# Fitting an antibody to a peanut Peptidase A2 domain-containing protein

One asparagine, on a strand of the target, meets three residues of the starting antibody's light chain at once. The target is a Peptidase A2 domain-containing protein from peanut (Arachis hypogaea), and the binder is an antibody Fv.

Target sequence: MSHLCPLYITTTLSGIKVNNILIDGGAAISLLPERMLIKVGKHPNDLIPRNIAVTDFNGTSTPARGLVTLTVKVGSSERNTVFVVVPSRASYNALLGRDWIHGVGAAFYCASECSSMDKRW

Starting design: VH: QVQLVQSGAEVKKPGASVKVSCKASGYTFTDYTINWVRQAPGQGLEWMGWINPRSGDTDYAQKVQGRVTMTADTSTSTAYMDLRSLRSDDTAVYYCARKDQIGSGYIMAVWGQGTTVTVSS VL: DIVMTQTPLSLSVTPGQPASISCKSSQSLELQYGITLLYWYLQKPGQPPQLLIYEATNRASGVPDRFSGSGSGTDFTLKISRVEAEDVGIYYCMQNVESPRTFGQGTKVEIK

Co-folded model of the target and the binder:
């Protein structure tokens, strides 16, 4: 059975291996569920306060807890990305949106299709 | 008081290796990454890479990839940078630096005193 | 790699006069929500670098208010409103967007 490359990856956020990271080109921003904050080595006091709400595809608006910049290491790419921290029960441990995708460029997106299946992250 | 104290100056021949130590004190060693930066005589600063002492994860600058190994010993709170196959253009002052939470993310803020490595025939 | 270009490379300033240093990056350092991962360091003679400005415009703890950072995108400026003798050294801009972290060439500031 042939597959498109998975929407989910395992990679490193600020030096911590994190599985179940959703790459979503339909999202403009990157998200971190609040439950993951401690797991990536951050304290709630590290958040930059912002009056931001995140609207899901159902139109439900959730206030952000704040912003945090995390280092995302995927293969040879190592970039800092701003995450909006939300009190979410989502199944993913982080979401990487277009803010991250555009930073790594089209080469990563093309390489993540089935031709890059040997890269374990 | 947070401190990073580095090992003493080294004189090496081309082809040898050097291992620079960076002993941390005054904080929980595993909570912060250690970065390495070098400065050739009369030149600017060049980032070499980082290590996360908790996970052992590393990222190296491409120019030194394959010749450098960064390690950490949590029992002694000491980071190490081992540079192999030394060349004359590796002559530099080598700094370790701790990334601190500043603003939205982490940045090099606490620096060691530097270690001079001289590579000459 | 993101190339960081500083001008001037050397600056000789009469005490009490202003100084201005430009830093240009080969690509945008802007992230979402107005966060810009551009940093300024000062390396005084015989010392390691010390952080002056974080995220383009914010003074680090203990940095005098005569230092100010400005700019966005790819064009950044460090200003010293009144240069003092203790401000002598080499000033570096640095990007923290991606690996490898890269510095400008440095700007040597000295008193004449």

All structures and binding effects here are computed, not measured, and may be mistaken.

Binder residues are marked HC (heavy chain) or LC (light chain), and unmarked residues belong to the target. Numbering is sequential along each chain. Each candidate is built on and compared with the template, the best design so far.

## Candidate 1

Q: LC Leu31 rests against Val82, and LC Arg101 forms a salt bridge with Glu78. Suppose LC Leu31→Phe + LC Arg101→His were introduced. What would happen to predicted binding?

A: It would probably weaken greatly. No reliable bound structure emerges, so contacts cannot explain the result, though losing the charge pair is a plausible contributor.

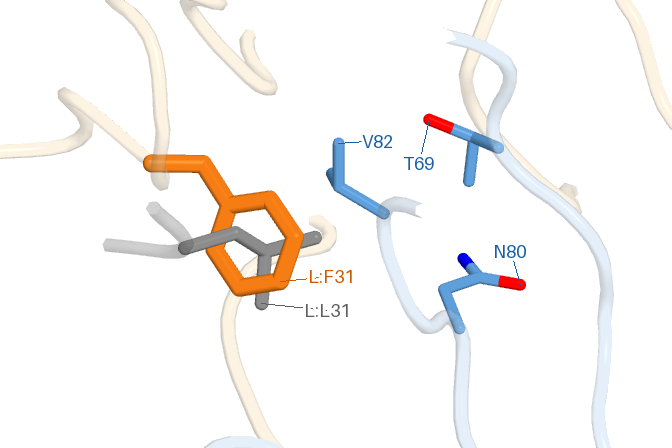
LC Leu31→Phe near Thr69, Asn80 and Val82, with the old side chain gray, the new one orange and target residues blue. In every panel, a dashed line is a polar contact in that particular model; some don't hold up in repeat predictions, and the text doesn't count them.

## Candidate 2

Q: LC Tyr33 in CDR-L1 covers Ile52, Leu67 and Val84, while the backbone of LC Asn96 in CDR-L3 hydrogen-bonds to Asn80. If I introduce LC Tyr33→Gln + LC Asn96→Asp, does predicted binding go down?

A: No, it is predicted to rise, and this becomes the template. LC Gln33 keeps Ile52 and Leu67, and LC Asp96 adds a second hydrogen bond to Asn80. HC Trp50 gains a bond to Glu78, while HC Gln101 loses one to Lys42. The added bonds may outweigh the losses, but neither mutation is tested alone.

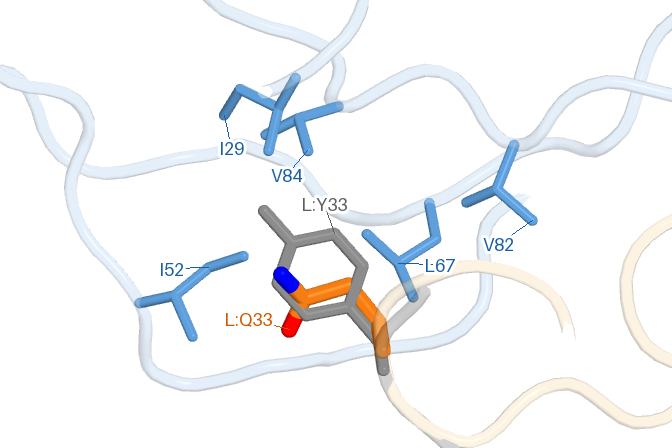
LC Tyr33→Gln beside Ile52, Leu67 and Val84.

## Candidate 3

Q: HC Asn52 in CDR-H2 bonds to the Ser14 backbone and touches Gly15; LC Gln33 touches Ile52 and Leu67. Does HC Asn52→Ile + LC Gln33→Val strengthen the modelled hold?

A: No, predicted binding gets much weaker. HC Ile52 touches Ser14 without a hydrogen bond, and LC Val33 trades the target's Ile52 for Val82. Either the missing bond or the shorter reach could be responsible.

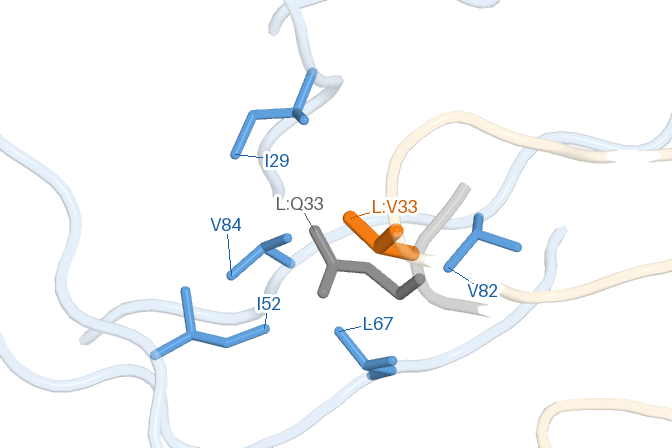
LC Gln33→Val beside Ile52, Leu67 and Val82.

## Candidate 4

Q: HC Ser104 in CDR-H3 bonds to Thr69 through backbone and side chain, and LC Val97 pairs backbones with Asn80. Verdict on HC Ser104→Leu + LC Val97→Leu?

A: Predicted to be neutral, so the template stays. HC Leu104 meets Ile48, Leu67 and Val68 but gives up the side-chain bond. LC Leu97 keeps its backbone pairing and touches Arg79. The added packing may merely offset the losses.

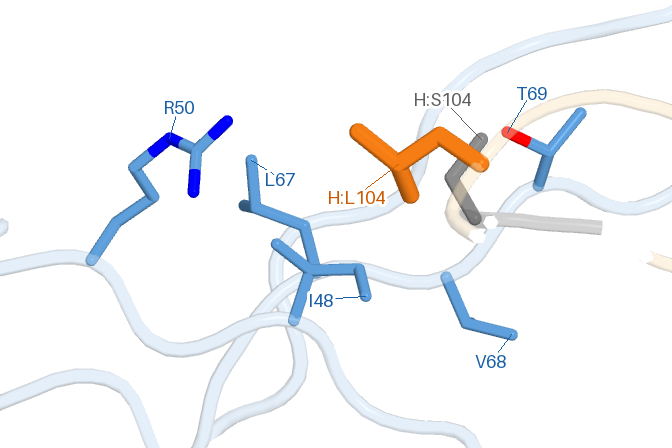
HC Ser104→Leu with Ile48, Leu67, Val68 and Thr69.

## Candidate 5

Q: HC Gly105 grazes Thr69, and LC Gln33 lies against Ile52 and Leu67. Would HC Gly105→Ala + LC Gln33→Phe strengthen the predicted grip?

A: Yes, computed binding strengthens, and both mutations enter the template. LC Phe33 contacts Ile29, Ile52, Leu67, Val82 and Val84, and its backbone bonds to Arg50. HC Ala105 makes no lasting contact, and HC Ser104 loses its Thr69 bonds. An aromatic ring suits this hydrophobic patch, although the two mutations' effects cannot be separated.

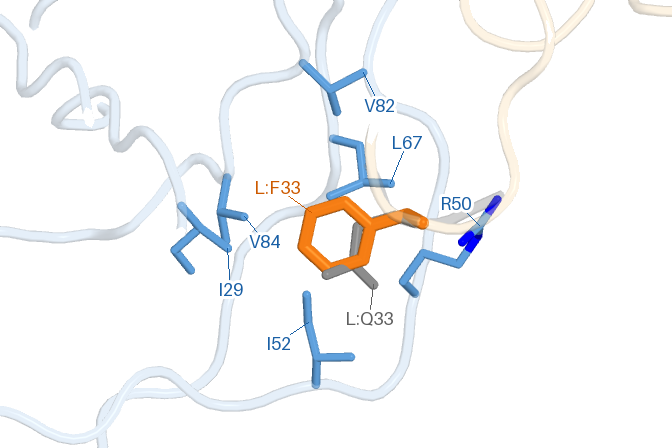
LC Gln33→Phe among Ile29, Arg50, Ile52, Leu67, Val82 and Val84.

## Candidate 6

Q: HC Asp57 in CDR-H2 forms a salt bridge with Lys73. How does predicted binding shift, if at all, with HC Asp57→Asn?

A: It is predicted to shift downward. HC Asn57 only brushes Gly15. Asparagine is similar in size but neutral, so the charge here probably matters, even though HC Asp59 takes over pairing with Lys73.

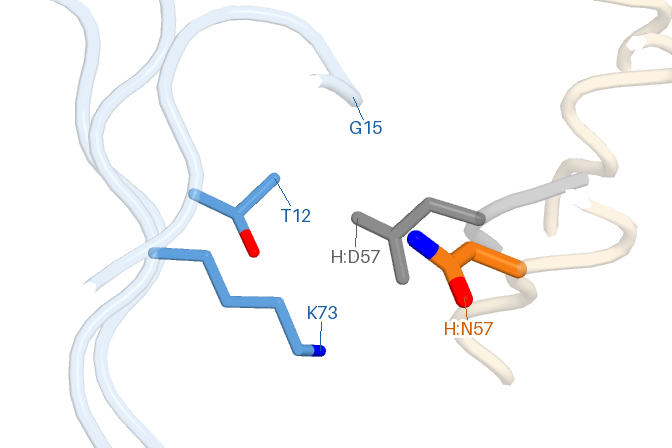
HC Asp57→Asn with Thr12, Gly15 and Lys73.

## Candidate 7

Q: HC Tyr106 in CDR-H3 only just reaches Lys42. Suppose HC Tyr106→Asp were introduced. What would happen to predicted binding?

A: It would likely improve, and the mutation joins the template. HC Asp106 forms a salt bridge with Lys42, and HC Ser104 regains both Thr69 bonds. A carboxylate appears to serve this loop lysine better than a loosely placed ring.

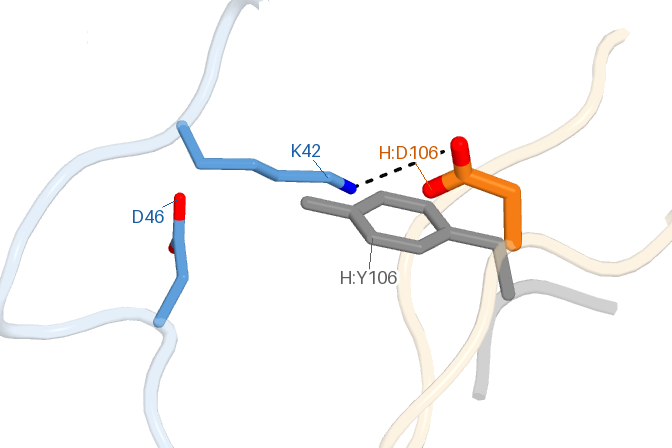
HC Tyr106→Asp with Lys42 and Asp46.

## Candidate 8

Q: In CDR-L1, LC Leu31 touches Asn80 and Val82, and LC Leu37 touches Asn80. If I introduce LC Leu31→Phe + LC Leu37→Thr, does predicted binding go down?

A: Yes, it is expected to drop. LC Phe31 finds no new partners, LC Thr37 loses steady contact, and CDR-H3 rearranges its bonds around Thr69. Threonine may be too short to support Asn80, though the larger ring could also be at fault.

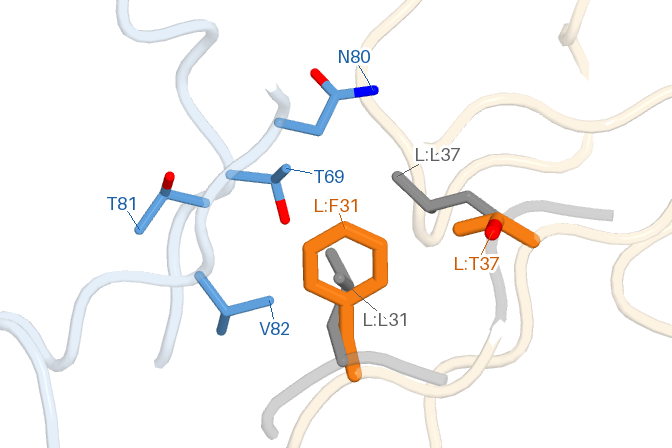
LC Leu31→Phe + LC Leu37→Thr near Thr69, Asn80 and Val82.

## Candidate 9

Q: LC Gln32 leans on Asp99, in a target helix. Does LC Gln32→Pro strengthen the modelled hold?

A: No, predicted binding stays roughly where it was. LC Pro32 also touches Asp99, suggesting that this contact does not need an amide.

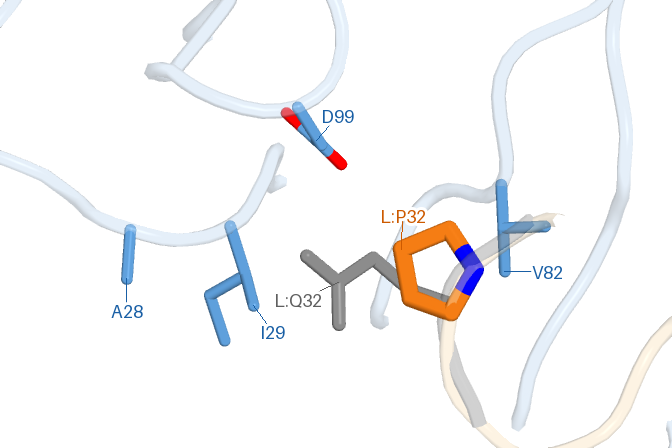
LC Gln32→Pro near Ala28, Ile29 and Asp99.

## Candidate 10

Q: HC Ala105 now sits against Thr69, and LC Leu37 against Asn80. Verdict on HC Ala105→Ser + LC Leu37→Ile?

A: Predicted to be detrimental. Both new side chains only skim their partners, and LC Asp96 loses its side-chain bond to Asn80. Even these conservative changes seem to loosen the fit, though either could dominate.

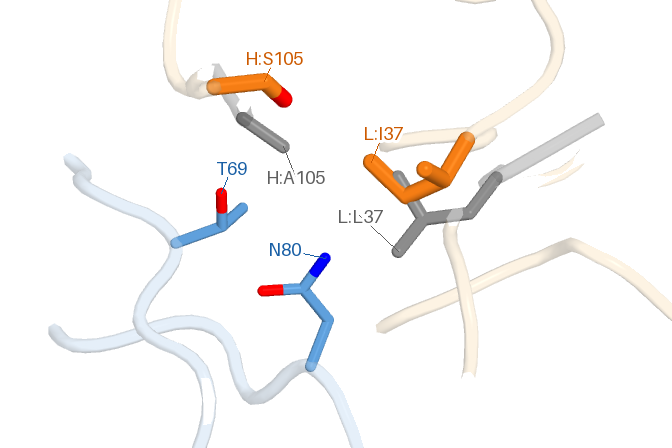
HC Ala105→Ser + LC Leu37→Ile with Thr69 and Asn80.

## Candidate 11

Q: LC Val97 pairs backbones with Asn80. Would LC Val97→Leu alone strengthen the predicted grip?

A: No, computed binding is about the same. LC Leu97 keeps the bond and adds contact with Arg79, while LC Leu31 slips off Asn80. This position probably works mainly through its backbone.

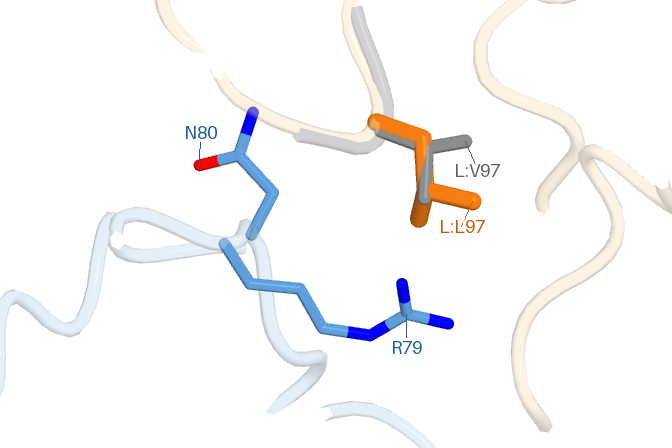
LC Val97→Leu with Arg79 and Asn80.

## Candidate 12

Q: HC Asp57 pairs with Lys73; LC Phe33 covers Ile29, Ile52, Leu67 and Val84 and bonds to Arg50. How does predicted binding shift, if at all, with HC Asp57→Gln + LC Phe33→Thr?

A: The prediction shifts sharply downward. HC Gln57 loses the salt bridge, which again passes to HC Asp59, and LC Thr33 retains only Leu67. Lost charge and lost hydrophobic coverage probably compound each other.

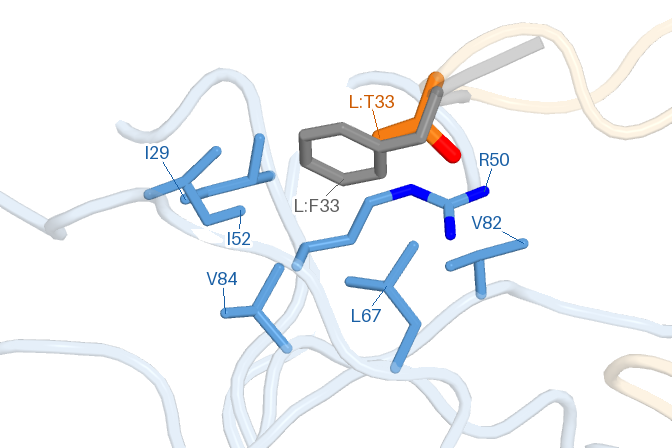
LC Phe33→Thr among Ile29, Arg50, Ile52, Leu67 and Val84.

## Candidate 13

Q: HC Ser104 bonds twice to Thr69, and LC Gln32 touches Asp99. Suppose HC Ser104→Pro + LC Gln32→Ser were introduced. What would happen to predicted binding?

A: Probably little change at all. HC Pro104 holds Thr69 through its backbone and touches Ile48, while LC Ser32 hydrogen-bonds to Asp99. Both positions appear tolerant of different side chains.

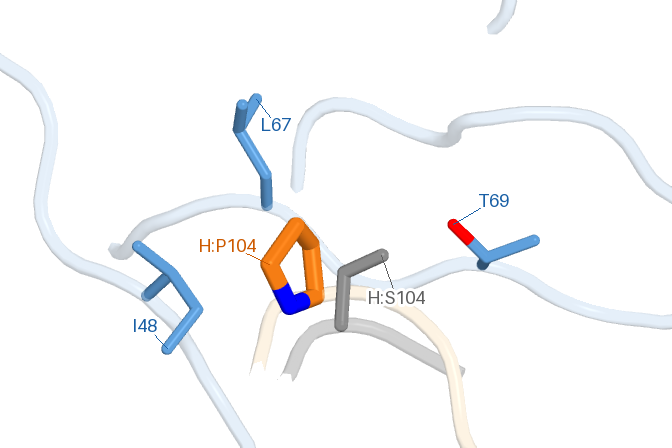
HC Ser104→Pro with Ile48, Leu67 and Thr69.

## Candidate 14

Q: LC Glu98 in CDR-L3 lies against Arg79 and forms a salt bridge with it. If I introduce LC Glu98→Gly, does predicted binding go down?

A: No, it is expected to hold steady. LC Gly98 hardly contacts Glu78 or Arg79, but the LC Ser99 backbone gains a bond to Glu78. Either the bridge contributes little or that bond compensates.

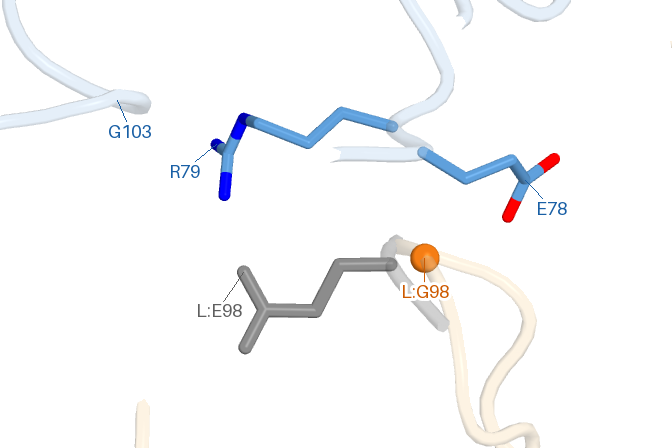
LC Glu98→Gly with Glu78 and Arg79.

## Candidate 15

Q: The HC Thr58 backbone bonds to Lys73, and LC Glu98 pairs with Arg79. Does HC Thr58→Glu + LC Glu98→Tyr strengthen the modelled hold?

A: No, predicted binding gets weaker. HC Glu58 scarcely reaches Lys73, and LC Tyr98 touches Arg79 without a charge pair. The bridges from HC Asp57 to Lys73 and LC Arg101 to Glu78 also vanish. Since glycine is tolerated at LC position 98, these wider losses are a likelier cause than the missing Arg79 bridge.

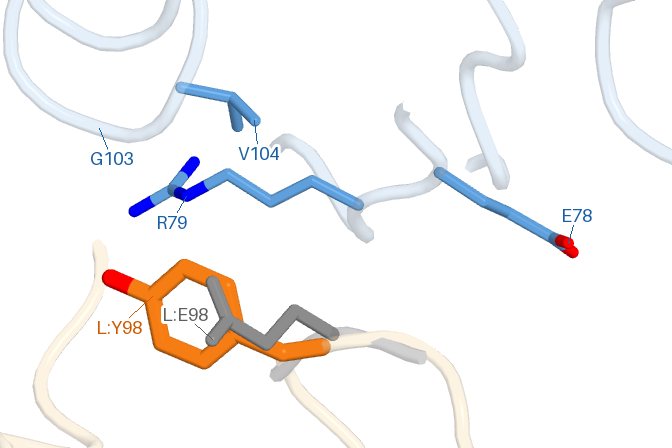
LC Glu98→Tyr with Glu78, Arg79, Gly103 and Val104.

## Candidate 16

Q: HC Asp106 pairs with Lys42, while LC Glu30 has no consistent target partner. Verdict on HC Asp106→Tyr + LC Glu30→Gln?

A: Predicted to be detrimental. HC Tyr106 touches Lys42 without a salt bridge, HC Gln101 loses its bond to that lysine, and LC Gln30 remains unengaged. This mirrors candidate 7, pointing to the loss of HC Asp106.

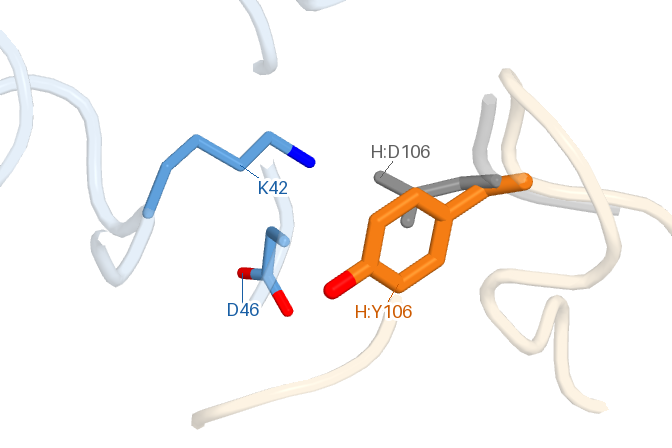
HC Asp106→Tyr with Lys42 and Asp46.

## The resulting design

The best design is candidate 7, predicted to bind far better than the start. Relative to that start, it carries HC Gly105→Ala + HC Tyr106→Asp + LC Tyr33→Phe + LC Asn96→Asp.

Final design: VH: QVQLVQSGAEVKKPGASVKVSCKASGYTFTDYTINWVRQAPGQGLEWMGWINPRSGDTDYAQKVQGRVTMTADTSTSTAYMDLRSLRSDDTAVYYCARKDQIGSADIMAVWGQGTTVTVSS VL: DIVMTQTPLSLSVTPGQPASISCKSSQSLELQFGITLLYWYLQKPGQPPQLLIYEATNRASGVPDRFSGSGSGTDFTLKISRVEAEDVGIYYCMQDVESPRTFGQGTKVEIK

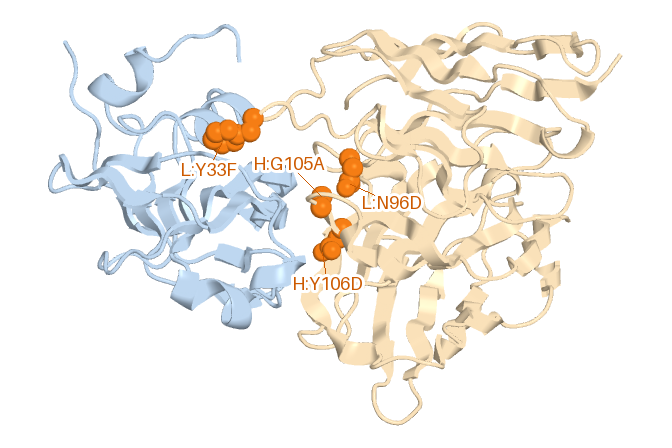
The whole final complex, with the target pale blue, the binder pale orange and side chains that differ from the start as orange spheres.

## What this target wants

The predictions favor aspartates facing two lysines: HC Asp57 at Lys73 and HC Asp106 at Lys42, each supported by a single mutation. On the less direct evidence of paired mutations, they also favor phenylalanine at LC position 33 over the hydrophobic patch, LC Asp96 and LC Leu37 around Asn80, and HC Ala105 beside Thr69.

HC position 104 and LC position 97 appear to work largely through backbone bonds and accept the side chains tried, as does LC position 32. Extra packing there brings no predicted gain, and the Arg79 salt bridge seems dispensable.

The predictions argue against neutralizing either lysine-facing aspartate or putting a small branched residue at LC position 33. They also suggest caution in replacing HC Asn52, HC Thr58, LC Leu31, LC Leu37 or LC Arg101, since every pair of mutations involving one of them weakens computed binding.